Mutating a minibinder against a Heliobacterium HPt domain-containing protein

Target, an HPt domain-containing protein from Heliobacterium: MGYSIEEAAAALTLAPEDLQDIFEAFFAEAAETLERCEPAIRNGDFAMLGELVHDLKGSASNLRMEQVRELAYQLELAAKEGNMEKIQTDFSKLSLEVVRLKEQIQRYYE

Starting binder: ARKRLKRLALRILRGMPPAEDRGSEPAPPPFYVELHTVLKVLADYRSGSLSEEEVEFHIEDIERKIREAAAAA

Predicted starting complex, target first:
Amino acid sequence: MGYSIEEAAAALTLAPEDLQDIFEAFFAEAAETLERCEPAIRNGDFAMLGELVHDLKGSASNLRMEQVRELAYQLELAAKEGNMEKIQTDFSKLSLEVVRLKEQIQRYYE
Amino acid sequence: ARKRLKRLALRILRGMPPAEDRGSEPAPPPFYVELHTVLKVLADYRSGSLSEEEVEFHIEDIERKIREAAAAA
Repeated sequence: MGYSIEEAAAALTLAPEDLQDIFEAFFAEAAETLERCEPAIRNGDFAMLGELVHDLKGSASNLRMEQVRELAYQLELAAKEGNMEKIQTDFSKLSLEVVRLKEQIQRYYE
Repeated sequence: ARKRLKRLALRILRGMPPAEDRGSEPAPPPFYVELHTVLKVLADYRSGSLSEEEVEFHIEDIERKIREAAAAA
């Protein structure tokens, strides 16, 4: 099964209503982070890429967004390896999962 | 002000240990009080109970408390 907002809220000792504002901040920062990843990838700045996705991984972990965390972790590893093909693939997967999860969470609060 | 409060909450959350590391004990994570304070300030601002200036004061006060707690650790 997919991401559970109720389980994430319980893990933080919060109500789901309290998490809505945190989710809004997360997706705004994730979008900014992913936008910064694009030039880092184009320029081959794998150190910058790794730092950006490391931050995203940390936030996703504490929000229990396991798929985002895992994809960010894989991209971080690909950046350390300097594997451009893997970087491009994992970046696409991460970007799509962030969009998918944002839509799932938006539907929950509608 | 709402954007700054939401980003502050996320910053606090990043500094907390992952849920798996907190174990089964019901001890609150570090900065738990500050996280709930930020969420309370956001609710009060949203309801019209706080002005922009009051929210700015609360943000600065919360950030100071976090810095002081981190320095003491």

All structures and binding outcomes here were predicted by computer, and none was measured experimentally.

The first variant put L13S in the binder's first helix and L42R in its second. The start had no reliable pose, so neither leucine had a known partner. Predicted binding was weaker than for the start, which remained the running best. The variant found no reliable pose either, leaving no contacts to explain the drop.

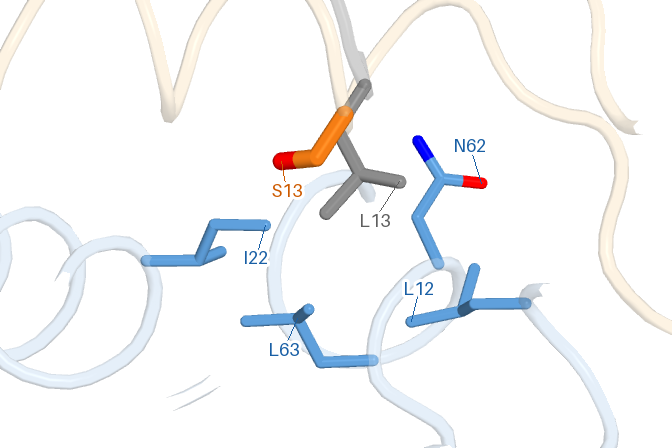
L13S near target L12, I22, N62 and L63, with the old side chain gray, the new one orange and target residues blue. The close-ups each come from a single predicted structure, whose polar contacts are dashed; the text counts only contacts that most of the models share.

M16Y and Y32S also replaced residues without known partners. This variant was predicted to bind about as tightly as the running best and was not kept. Binder Y16 rested against target L12, while S32 made no consistent contact.

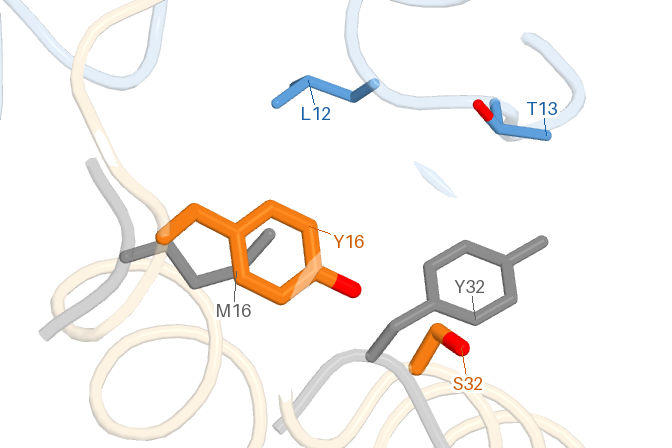
M16Y and Y32S with target L12 and T13.

K3E, H36L and A43R came next, again on the unplaced starting binder. The mutant was expected to bind more avidly and became the running best. Binder E3, L36 and R43 only grazed target A28, L14 and D18, respectively. Leucine near leucine and arginine near aspartate are sensible pairings, but no single mutation could be credited.

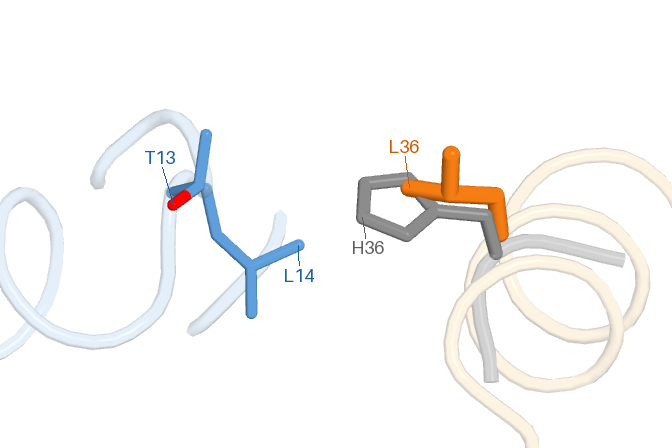
H36L with target T13 and L14.

P18D replaced a binder loop proline that brushed target N62. Predicted binding was on par with the running best, and the mutation was dropped. The aspartate just reached target S61, and binder R14 gained a hydrogen bond to target S59, with no apparent net benefit.

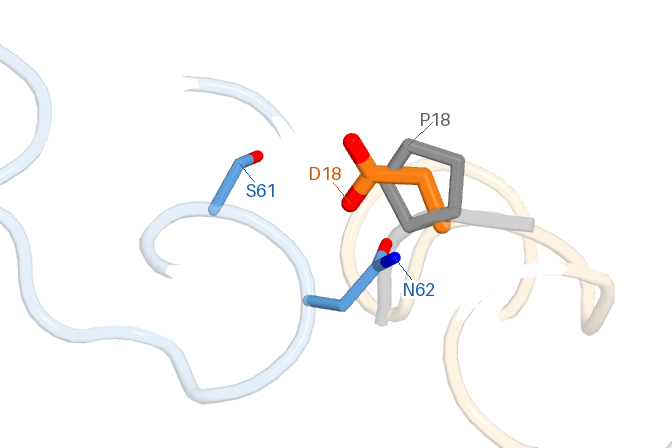
P18D with target S61 and N62.

K6A, E34L and R46K were tried together. Binder K6 had packed on target D21 and formed a salt bridge with E24, binder R46 had paired with target D21, and binder E34 had no steady partner. The variant was predicted to bind more tightly, so all three were carried forward. A6 and K46 kept the contacts with D21, and L34 stayed off the target. Binder R2 gained salt bridges to target D21 and E24, and binder A9 settled on target I22, though binder R7 stopped packing on target E29. Shortening residue 6 may have let the helix seat better, but it was not tested alone.

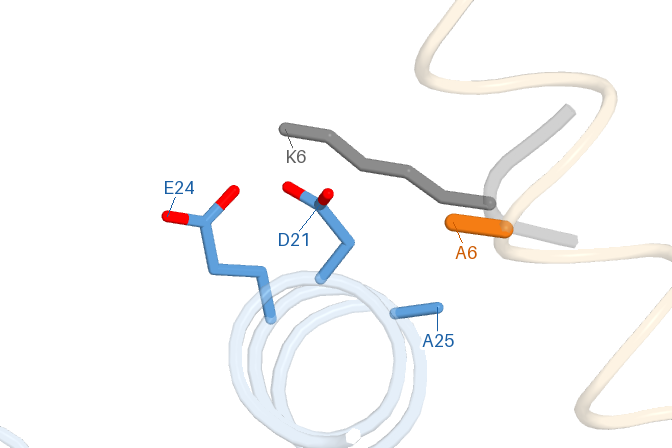
K6A with target D21, E24 and A25.

R2Y, R7L and L35A changed two arginines and a leucine. Binder R2 had bridged to target D21 and E24, binder R7 to target E29 and E32, and binder L35 had lightly touched target L14 and I22. The mutant was expected to bind far less avidly than the running best. It had no dependable pose, plausibly because two positive charges facing an acidic helix had gone, although L35A may have contributed.

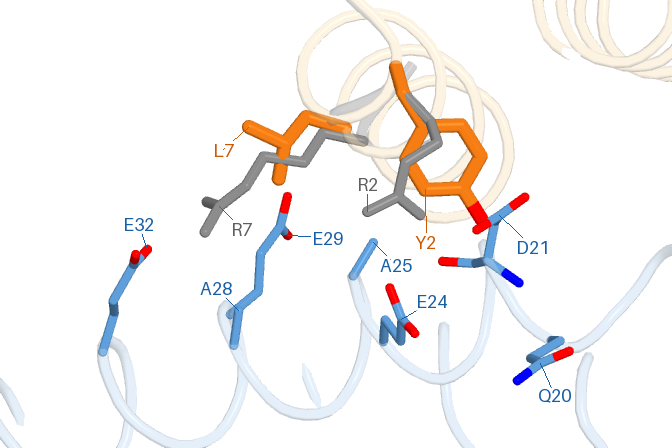
R2Y and R7L, overlaid on the earlier design's pose, with target D21, E24, E29 and E32.

L10N replaced a binder leucine that lay against target A25, F26 and E29. The model indicated weaker binding than the running best. The asparagine traded that packing for a hydrogen bond to the backbone of target I22, while binder R7 regained its packing on target E29. A polar amide was probably a poor substitute on this largely hydrophobic patch.

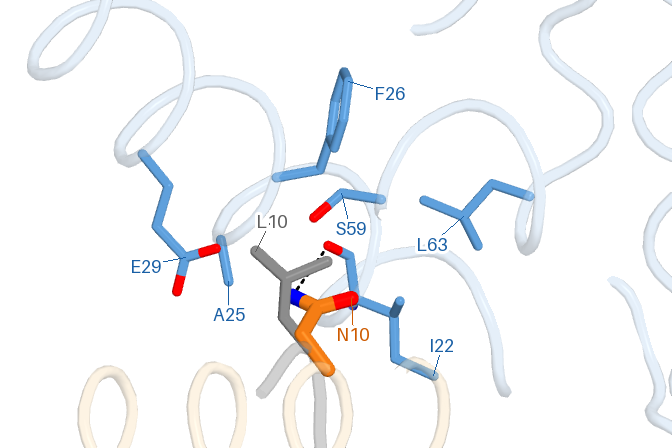
L10N with target I22, A25, F26 and E29.

R2D, R7K and R14K altered three binder arginines. R2 had paired with target D21 and E24, R7 with target E29 and E32, and R14 with target E29, while also hydrogen bonding to S59. The variant was predicted to bind less tightly than the running best. D2 lost steady contact, K7 merely skimmed target A25, and K14 kept only the salt bridge. Aspartate would be repelled by this surface, and lysine offers less reach and fewer hydrogen bonding options than arginine, so any of the three could have mattered.

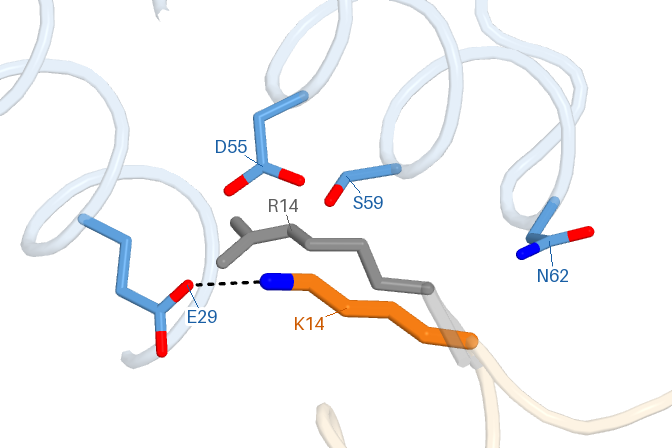
R14K with target E29, D55, S59 and N62.

L10V shortened the binder leucine on target A25, F26 and E29. This mutant was expected to bind more avidly and became the running best. Valine kept the same partners, binder R7 packed on target E29, and the backbone of binder M16 gained a hydrogen bond to target N62. Unlike asparagine, valine stayed hydrophobic, and its smaller size may have let the helix sit closer.

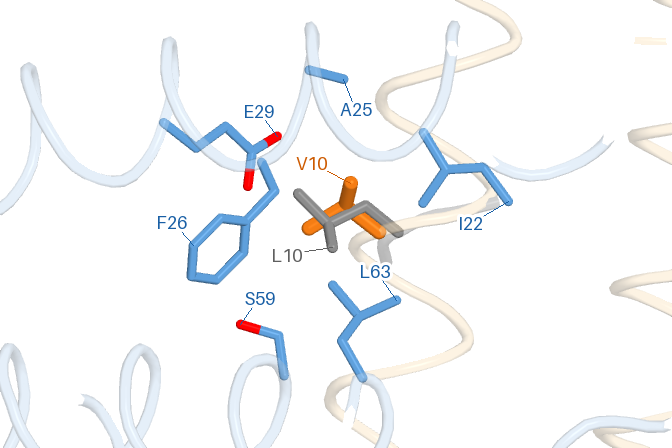
L10V with target A25, F26 and E29.

R2E, A9L and V10N followed. Binder R2 had bridged to target D21 and E24, binder A9 had rested on target I22, and binder V10 on target A25, F26 and E29. Predicted binding was weaker than for the running best. E2 had no stable partner, L9 touched target I22 and A25, and N10 hydrogen bonded to target E29 and the A25 backbone but left F26. Binder R7 also lost E29. The added contacts apparently could not offset a reversed charge and a polar residue 10, though the effects were not separated.

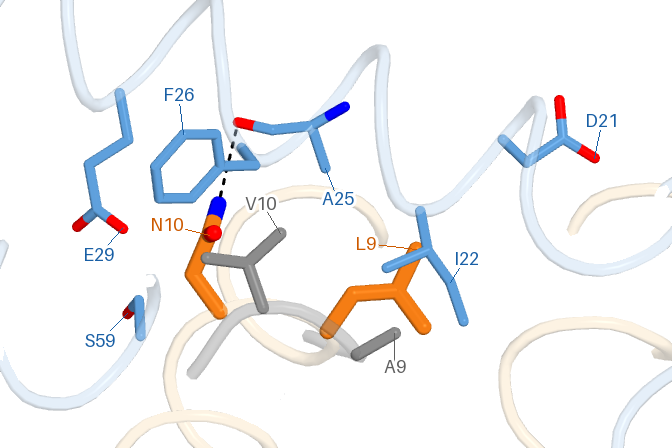
V10N and A9L with target I22, A25, F26 and E29.

P17G and L39A replaced a binder loop proline that grazed target N62 and a second-helix leucine that packed on target L14 and I22. The variant was predicted to bind more tightly and took over as the running best. A39 only brushed L14, but the G17 backbone hydrogen bonded to N62, in place of the bond from binder M16, which now packed there. Binder L13 gained packing on target S59, and the binder A19 backbone bonded to target S61. Glycine's flexibility and free backbone NH may have helped the loop fit, though the smaller residue 39 could also have helped.

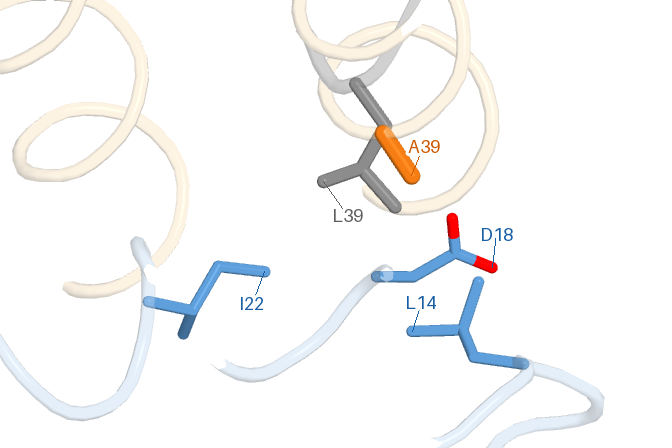
L39A with target L14, D18 and I22.

M16R replaced the binder methionine lying against target N62. The mutant was expected to bind far less avidly than the running best. The arginine had no consistent contact, and the hydrogen bonds from binder G17 to target N62 and from binder A19 and E20 to target S61 disappeared. Methionine thus seemed to help position the following loop.

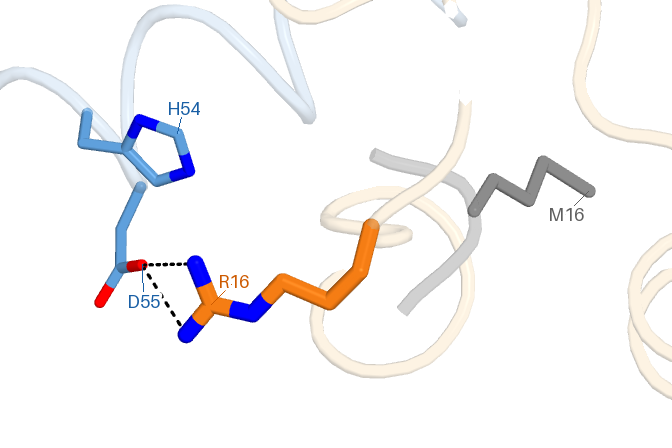
M16R, with the old binder overlaid on the new pose, near target H54 and D55.

M16R was then combined with Y32F and I66V. Binder M16 had packed on target N62, binder Y32 had packed on target L12 and hydrogen bonded to its backbone and to T13, and binder I66 lay off the interface. Computed binding was much weaker than for the running best. F32 kept only the packing, and V66 stayed off the target. R16 did pack on N62 this time, yet binder G17 lost its bond to N62 and binder E20 lost target S61 and R69. Touching N62 was apparently not enough to preserve the loop's fit.

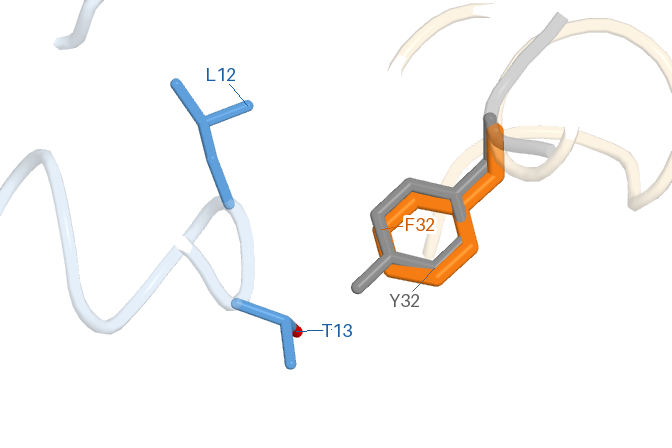
Y32F with target L12 and T13.

L13F enlarged a binder residue that packed on target S59, N62 and L63 and bonded to N62 through its backbone. The variant was predicted to bind about as tightly as the running best and was not kept. Phenylalanine retained those contacts and also reached target L12 and I22, suggesting that the site had room for a ring but gained little from one.

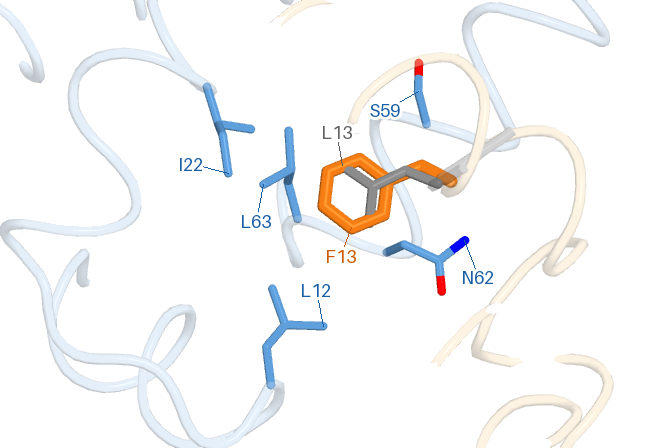
L13F with target L12, I22, S59, N62 and L63.

E20Q and Y32F came together. Binder E20 had hydrogen bonded to target S61 and packed on R69, while binder Y32 had packed on target L12 and bonded to its backbone and to T13. The mutant was expected to bind much as the running best did and was set aside. Q20 lost steady contact and F32 kept only its packing, so these polar contacts looked dispensable.

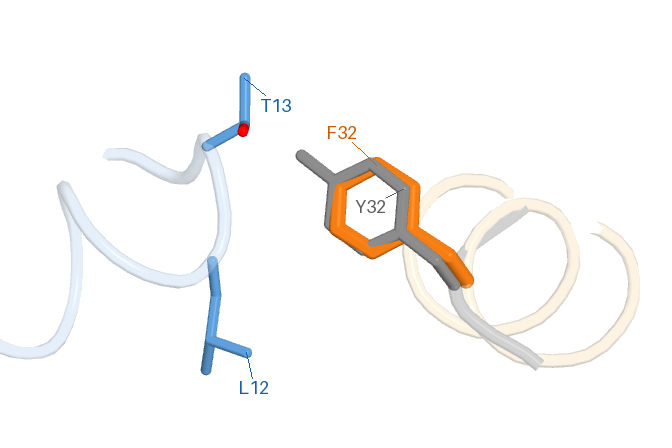
Y32F beside target L12 and T13.

M16H, P18T and R43Y changed binder residues that had contacted target N62, target K57 and G58, and target D18, respectively, the last through a salt bridge. Predicted binding was far weaker than for the running best. H16 bonded to N62 through its backbone, T18 grazed target S61, and Y43 had no steady partner. Binder F31 gained packing on N62, but the backbone bonds of binder G17 and A19 vanished, as did binder Y32's bond to target L12. A displaced loop and a lost charge pair were both plausible causes.

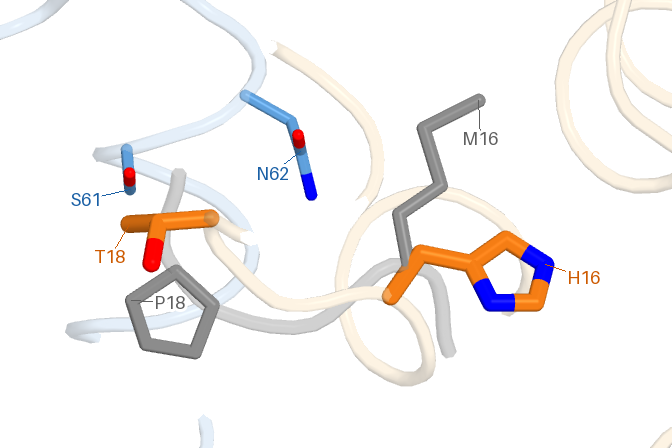
P18T and M16H, with the old binder overlaid on the new pose, near target S61 and N62.

Y32F alone removed the binder hydroxyl that bonded to target T13 and the L12 backbone. The variant was predicted to bind about as tightly as the running best and was not adopted. The ring still packed on L12, so the hydroxyl seemed to add little.

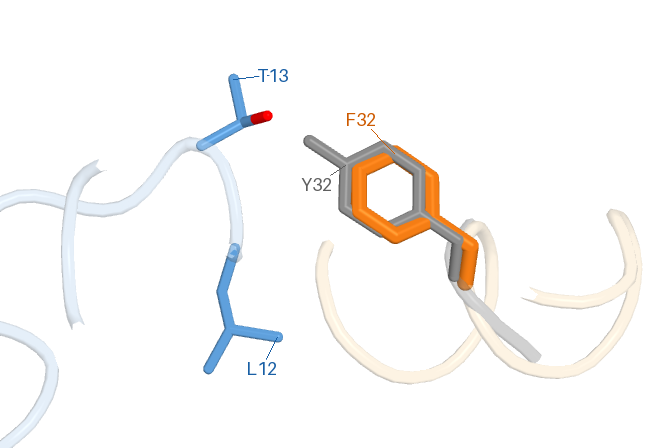
Y32F next to target L12 and T13.

M16R and E20Q replaced the binder methionine on target N62 and the glutamate touching target S61 and R69. The mutant was expected to bind less avidly than the running best. R16 only brushed target H54 and N62, Q20 had no stable contact, and binder G17 and A19 again lost their backbone bonds. The earlier variants pointed to M16R as the likely cause, though the contacts did not explain why this drop was milder than with M16R alone.

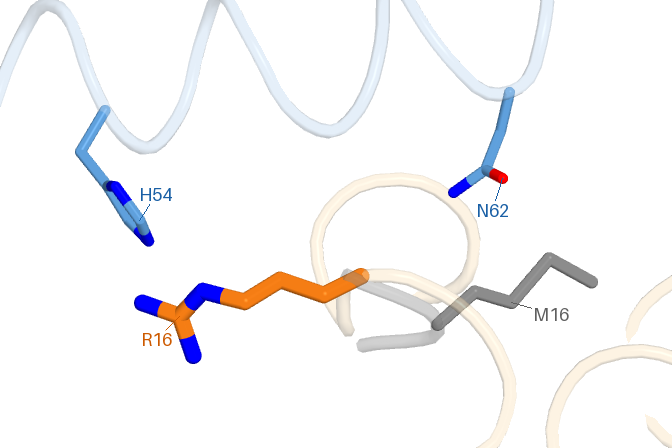
M16R with target H54 and N62.

L13Y, E20K and K46Q changed binder residues that had contacted target S59, N62 and L63, target S61 and R69, and target D21, respectively. Computed binding was far weaker than for the running best, and no trustworthy pose emerged. A buried hydroxyl at 13, a lysine facing target R69 or the lost salt bridge to D21 could each have been responsible.

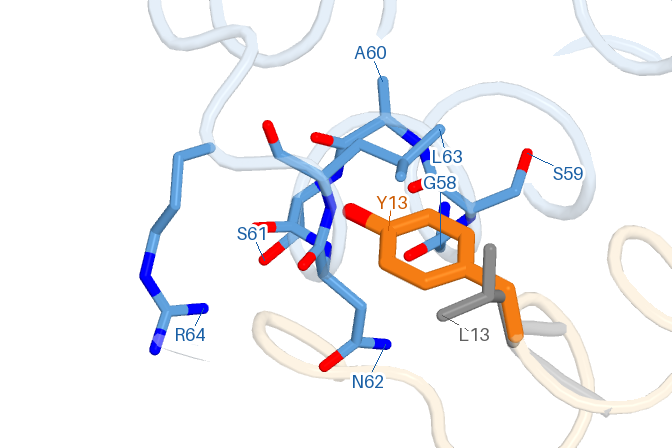
L13Y, overlaid on the earlier design's pose, with target S59, N62 and L63.

The overall best was the P17G and L39A variant, which also carried K3E, K6A, L10V, E34L, H36L, A43R and R46K. It had a confidently modelled interface and was predicted to bind far better than the start.

Final binder: ARERLARLAVRILRGMGPAEDRGSEPAPPPFYVLLLTVAKVLRDYKSGSLSEEEVEFHIEDIERKIREAAAAA

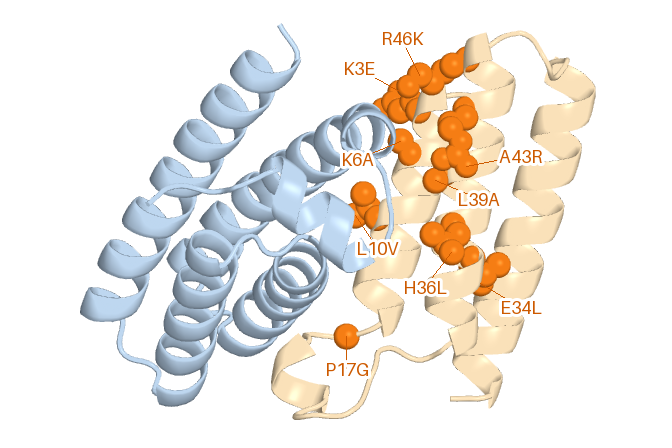
The whole final complex, with the target pale blue, the binder pale orange and side chains that differ from the start as orange spheres.

The predictions favored a binder that met this target's acidic residues with positive ones: binder R2 and K46 at target D21, binder R7 at E29 and E32, binder R14 at E29, and binder R43 at D18. They also favored hydrophobic side chains, with small ones at binder 6 and 9, valine at 10 against target A25 and F26, and leucine or phenylalanine at 13 against target L63. Binder L35, L36 and an aromatic residue at 32 covered target L12 and L14, while binder M16 and G17 appeared to set the loop against target S61 and N62.

The predictions argued against asparagine at binder position 10 and arginine at 16. Acidic residues at 2 and the removal of interface positive charges also looked unfavorable, though these were only tested in combinations. Extra contacts alone did not ensure better predicted binding.